Nanobody variants against holo-[acyl-carrier-protein] synthase

Target, bacterial holo-[acyl-carrier-protein] synthase: MIHGIGTDIVQIERVQRSLDRHGARFAARILAASERDGFAASRDPARFLAKRFAAKEAFGKALGTGVAIPATLHAVAVDHDERGKPLYCYGTALAGFLAERGLSAHLSLTDEVDYVVAFALIEKR

Starting nanobody, numbered sequentially along the chain: QLQLVESGGGLVQAGGSMRLSCAASRNVDLYSMGWHRQAPGKQRELVAKIYLSFTYYADSVKGRFTISRDNTKNTVYLQMNSLKVEDTAVYYCAADDSRDGREYWGQGTQVTVSS

Predicted starting complex, target first:
Amino acid sequence: MIHGIGTDIVQIERVQRSLDRHGARFAARILAASERDGFAASRDPARFLAKRFAAKEAFGKALGTGVAIPATLHAVAVDHDERGKPLYCYGTALAGFLAERGLSAHLSLTDEVDYVVAFALIEKR
Amino acid sequence: QLQLVESGGGLVQAGGSMRLSCAASRNVDLYSMGWHRQAPGKQRELVAKIYLSFTYYADSVKGRFTISRDNTKNTVYLQMNSLKVEDTAVYYCAADDSRDGREYWGQGTQVTVSS
């Protein structure tokens, strides 16, 4: 059963301007702890951050809560499988929340020069 | 035009310490700054990177190396502790500006760790 779907589109240049203006505080609001190394290593930090933000916004929409407790920006993370496919990972509280309700989420990301699109699908079993 | 000049390399015994410096010709606060190294016969590899206050380290140097920056001096540092013979390489400073896609490199400094 589909619990919900969510999409989000993020303009990369808007993220770049926020990084330039607000610096580390802006990035720290969005990045989960597990995402910090990849962000630091990235050759395109604004695009990296835009992908994370879009994915987390899409997740909140699919869950139906928006980006709010328990699905905060720090509780939702994006990782990749061995083939490079993006997937969601969770902090302990959110993982428990999803498990208790039989929820599993799927992520698709795409980008162009100017923007990123994220699509989340949450299913219930 | 951004120019990067490395210094601080040389000969050191295993177990020793060394600090590399990278002086930028202008402000680099918004650049991603990093250190790469190339050992003889090997490919160049990323050693450490810093963007704003976020840092990354290659597994081979975690706990031994520390990247830092002094934005008032437009300088990035690599503090290298507990040096090993396998750390012997030419070390390059690099800067990335994702806004224009440009990548800047220093000429490199030799680090030689003897046993």

All structures and binding outcomes here are predicted, not measured.

Put simply, E103Q is predicted to make this binder stick to the target far less tightly. In the starting design, Glu103 of CDR3 lies against the target's loop residue Arg43 and forms a salt bridge with it. Glutamine keeps the shape but drops the charge, which may be why this candidate cannot be placed reliably. The starting design remains the incumbent.

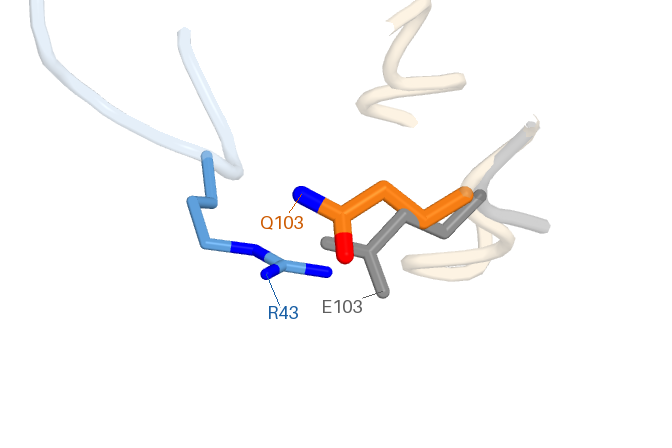
E103Q overlaid on the earlier pose, with the old side chain gray, the new one orange and target Arg43 blue. The close-ups each come from a single predicted structure, whose polar contacts are dashed; a bond that most other predictions lack is treated as absent in the text.

It would seem that R99S leaves predicted affinity far lower. Arg99, also in CDR3, reaches a target helix, resting on Gln16 and pairing with the charge of Asp20. Serine is short and neutral, so it can probably do neither. No dependable complex emerges, and the change is dropped.

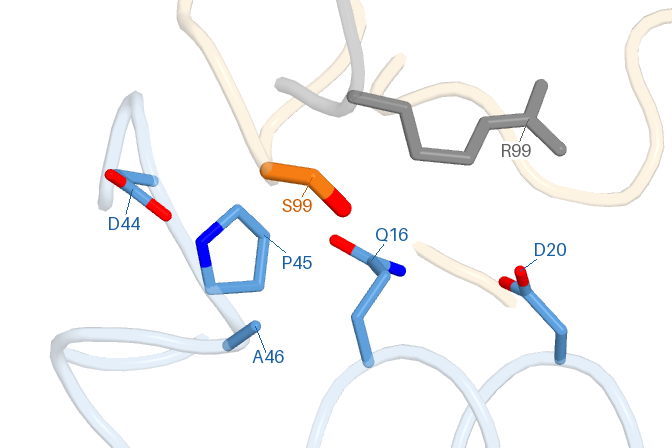
R99S overlaid on the earlier pose, near target Gln16, Asp20 and Asp44.

The L30K/S98Y candidate is predicted to be better able to bind the target. In CDR3, Ser98 hydrogen-bonds to target Gln16 and touches Asp44; Tyr98 instead hydrogen-bonds to the Ser42 backbone and lies against Arg43 and Pro45. In CDR1, Leu30 rests on target Asp20, which Lys30 only grazes. Binder Arg99 also stops packing against Gln16, and binder Glu103 against Arg43. The ring's broad surface or lysine's charge near an acid could account for the gain, but the two are not separated. This candidate becomes the incumbent.

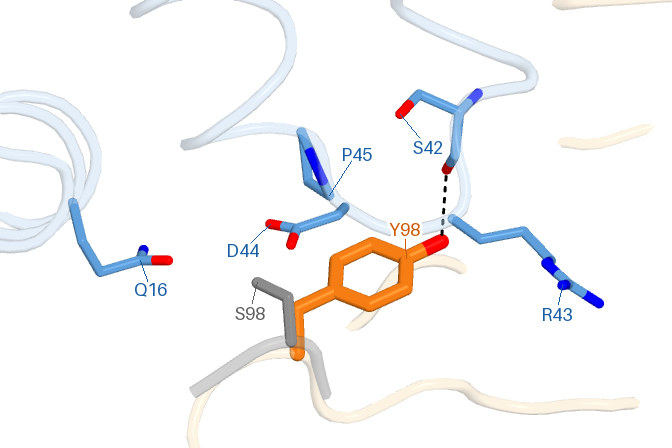
S98Y with target Gln16 and Ser42 through Pro45.

Next to the incumbent, the R99E candidate is predicted to bind far worse. The change replaces the salt bridge to target Asp20 with one acid facing another. Repulsion is a likely reason that no credible binding arrangement is found, and Arg99 stays.

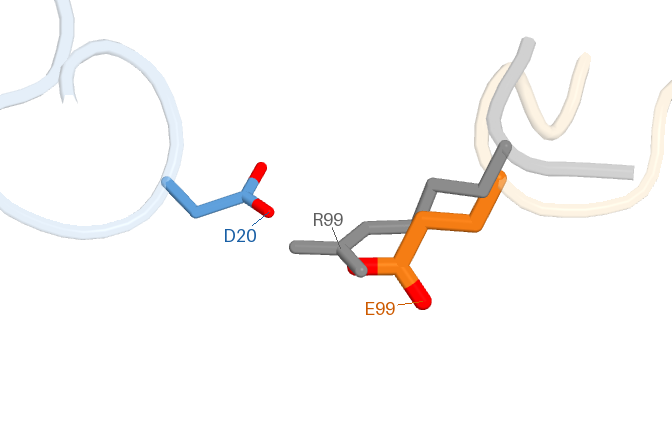
R99E with target Asp20.

With Y51F/F54Y, the modelled complex seems about as tightly bound as the incumbent. In CDR2, Phe51 keeps the tyrosine's contacts with target Phe39 and Pro45 and adds Leu19. Tyr54 occupies the same largely nonpolar patch as Phe54, trading packing against target Ala28 for a hydrogen bond to its backbone. Meanwhile binder Tyr98 leaves Ser42 and Arg43 for Gln16, Leu19 and a hydrogen bond to Asp20. Keeping both rings appears to preserve the fit, but neither change is carried forward.

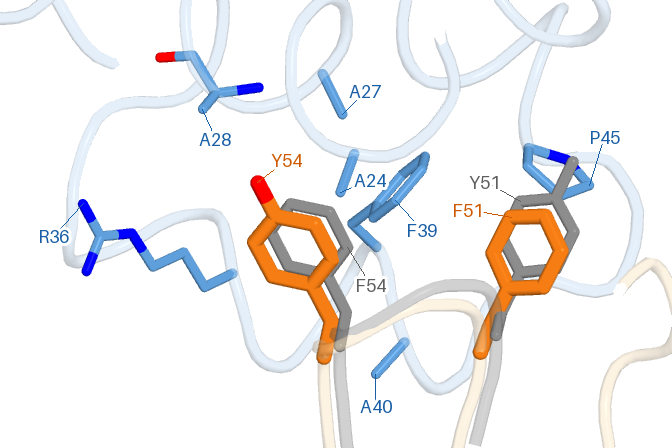
Y51F/F54Y among target residues including Ala28, Phe39 and Pro45.

With S53M, the computed affinity of the binder for the target falls. Ser53 in CDR2 only brushes target Ala24, whereas methionine sits against it. The added contact does not explain the loss, and serine is kept.

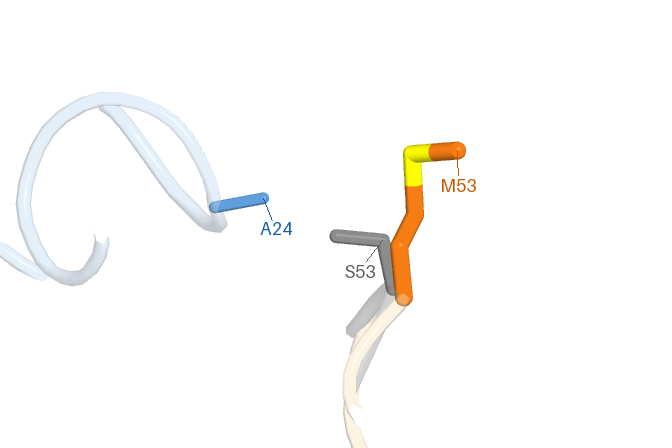
S53M with target Ala24.

Put simply, R99S, now on the L30K/S98Y background, is expected to make the binder stick less tightly. The salt bridge to target Asp20 disappears, and Ser99 finds no lasting partner. The penalty is smaller than in the starting design, perhaps because Lys30, Tyr98 or both help hold the complex together. The incumbent stands.

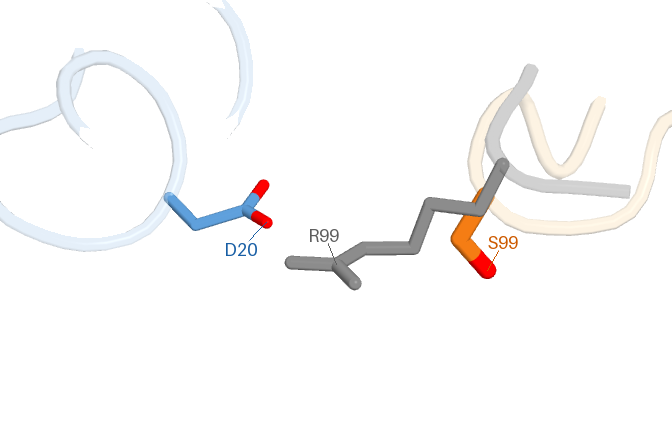
R99S with target Asp20.

It would seem that F54L leaves modelled affinity much lower. Binder Phe54 nestles between helical stretches of the target, with Ala24, Ala27 and Ala28 in one, Arg36, Phe39 and Ala40 in the other, and Leu31 in the connecting loop. Leucine is hydrophobic too, but smaller and not flat, and probably fills this space poorly. Its complex is uncertain, and Phe54 stays.

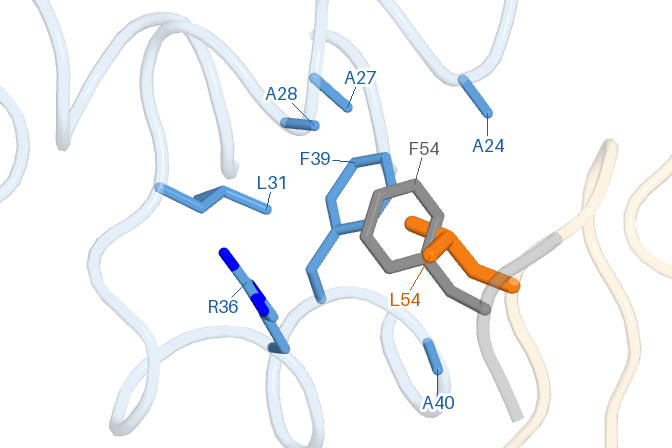
F54L among target residues including Ala27, Leu31 and Phe39.

The F54A candidate is predicted to be far less able to bind the target. Alanine removes the whole ring from the same patch, and again the binder has no reliable placement. Together with the leucine result, this suggests that the site needs aromatic bulk. The change is discarded.

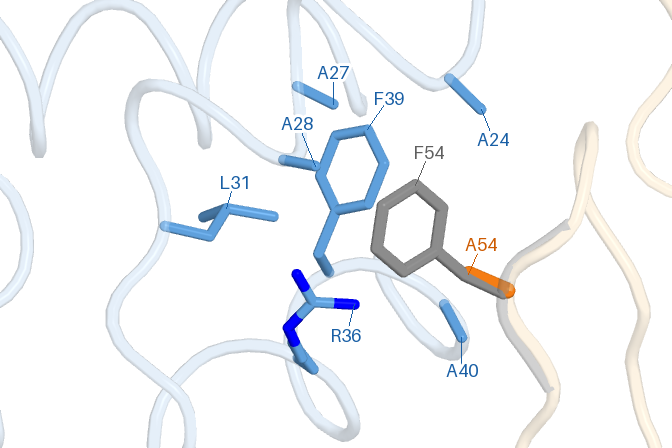
F54A overlaid on the earlier pose, near target Ala24, Leu31 and Phe39.

Next to the incumbent, the K30M/R99Y candidate is computed to bind far worse. Both changes remove a positive charge near target Asp20, and no trustworthy complex results. Loss of the Arg99 salt bridge would fit the other substitutions at that position, though the share due to Met30 is unknown. Neither change is kept.

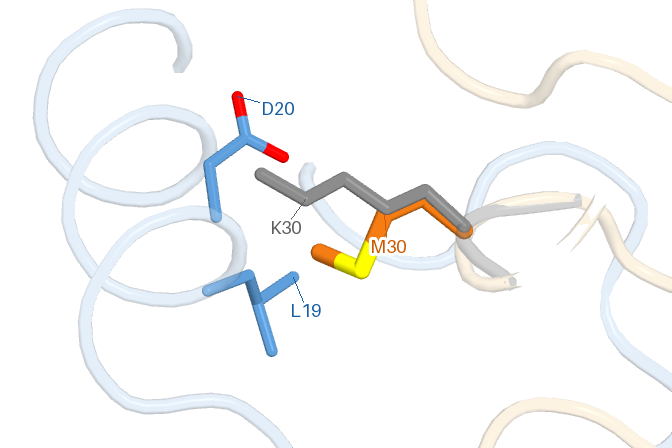
K30M overlaid on the earlier pose, near target Leu19 and Asp20.

With L52A/F54Y, the predicted complex seems much more loosely bound. Leu52 in CDR2 covers target Gly23 and Ala24, where a loop enters a helix, and alanine may be too short to reach them. Tyr54 is tolerated alongside Phe51, so suspicion leans toward L52A, but this pair cannot settle it and its geometry is uncertain. The incumbent stands.

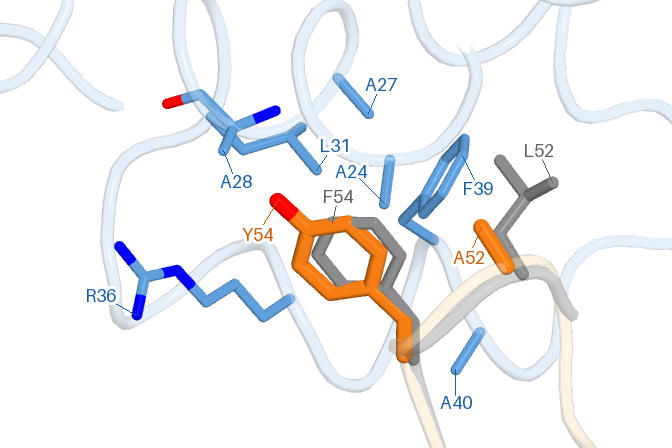
L52A/F54Y with target residues including Ala24, Ala28 and Phe39.

With L52T, the expected affinity for the target falls sharply. Here position 52 changes alone, and that is enough to leave the binder without a convincing placement. Threonine is shorter and more polar than leucine, and presumably covers target Gly23 and Ala24 less well. Leu52 stays.

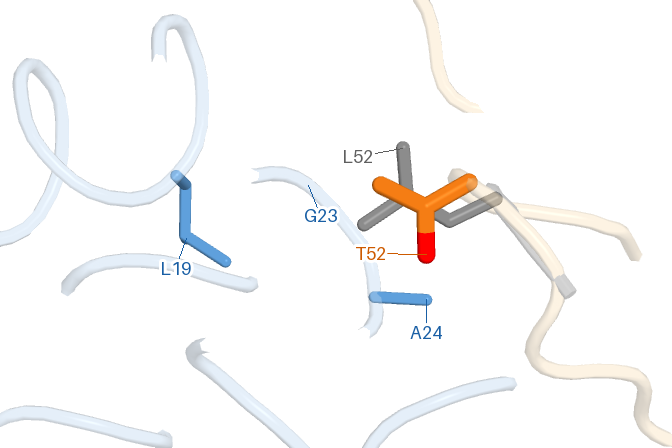
L52T with target Leu19, Gly23 and Ala24.

Put simply, S53R/Y56P is predicted to make the binder stick far less tightly. Tyr56 in CDR2 lies across target Ala40 and Ala41. Proline removes that aromatic surface and may distort the backbone, while arginine adds bulk where Ser53 just reaches target Ala24. Either could be why no clear complex forms, and both are dropped.

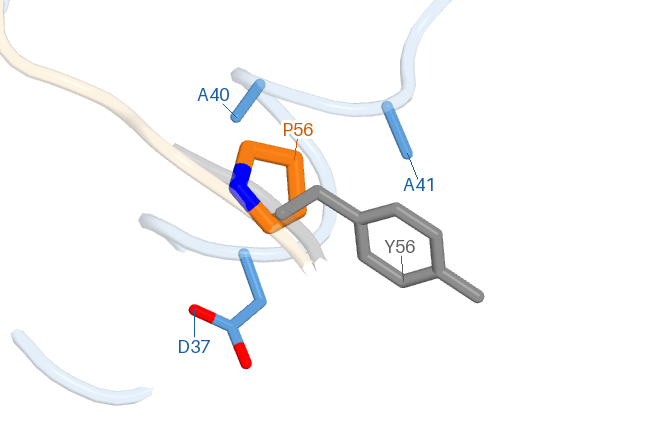
Y56P overlaid on the earlier pose, near target Asp37, Ala40 and Ala41.

It would seem that Y56R leaves computed affinity far lower. Arginine might look like a partner for nearby target Asp37, but no dependable structure supports that pairing. The small nonpolar side chains of target Ala40 and Ala41 probably suit a ring better than a flexible, charged chain. Tyr56 is retained.

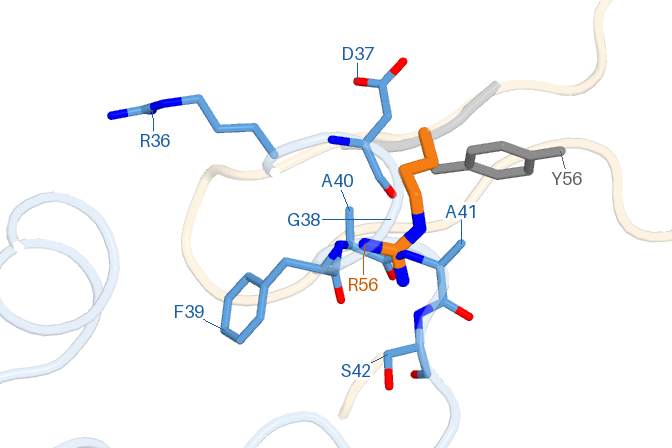
Y56R overlaid on the earlier pose, beside target Arg36 through Ser42.

The Y51W/L52Y candidate is expected to be much less able to bind the target. Both side chains grow, one where Tyr51 meets target Phe39 and Pro45, the other where Leu52 meets Gly23 and Ala24. Crowding is plausible, but the complex is too uncertain to show it, and neither change is tested alone. The incumbent stands.

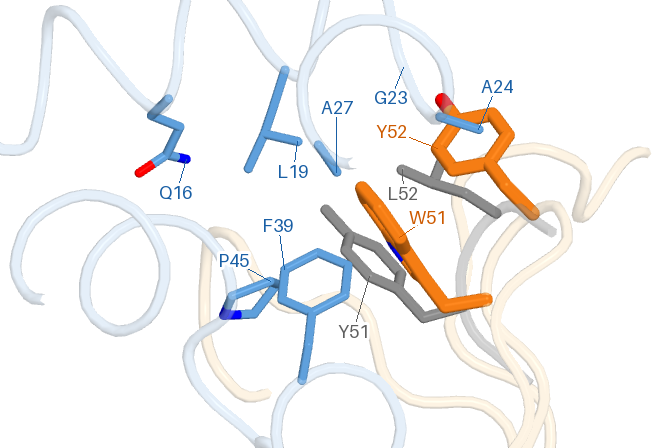
Y51W/L52Y with target residues including Gly23, Ala24, Phe39 and Pro45.

Next to the incumbent, the Y98R candidate is predicted to bind better. The tyrosine's contacts with target Ser42, Arg43 and Pro45 give way to salt bridges with helical Glu13 and loop residue Asp44, against which Arg98 also rests. Binder Lys30 now settles against Asp20, and Arg99 regains Gln16. A long, positive side chain seems well suited to reaching these acids. This candidate becomes the incumbent.

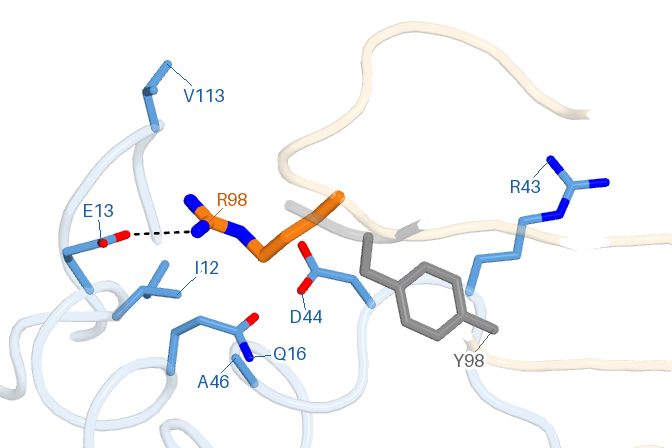
Y98R with target residues including Glu13, Gln16 and Asp44.

The best design overall carries L30K/S98Y followed by Y98R, for a net L30K/S98R, and is predicted to bind far better than the start.

Final sequence: QLQLVESGGGLVQAGGSMRLSCAASRNVDKYSMGWHRQAPGKQRELVAKIYLSFTYYADSVKGRFTISRDNTKNTVYLQMNSLKVEDTAVYYCAADDRRDGREYWGQGTQVTVSS

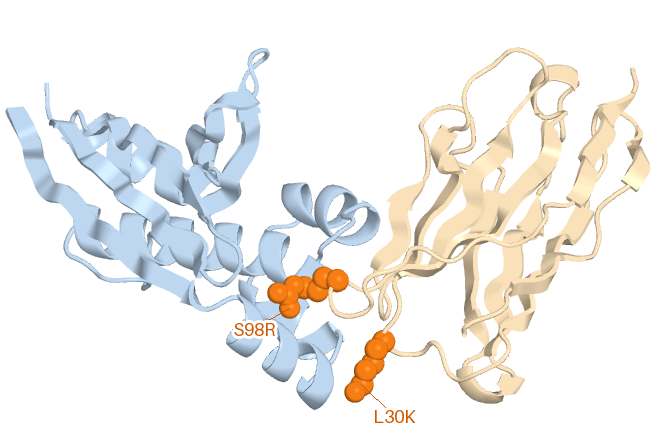
The whole final complex, with the target pale blue, the binder pale orange and side chains that differ from the start as orange spheres.

The predictions favor a binder that brings positive charge to the target's acids and closely fitted nonpolar side chains to its alanine-rich helices. In CDR3, that means Arg98 for target Glu13 and Asp44, and Arg99 for Asp20. Binder Lys30 also meets Asp20, Lys49 hydrogen-bonds to the Ala41 and Ser42 backbone, and framework Lys62 pairs with Asp37, though none of these lysines is tested alone. Glu103 matters in the starting design, but its bridge to target Arg43 is absent from the final model.

In CDR2, the predictions favor aromatic rings at 51, 54 and 56, leucine at 52 and a small serine at 53. Exchanging tyrosine and phenylalanine at 51 and 54 together is tolerated. They argue against neutralizing or reversing the charge at 99, removing the ring at 54 or 56, shortening 52, lengthening 53, or enlarging 51 and 52 together.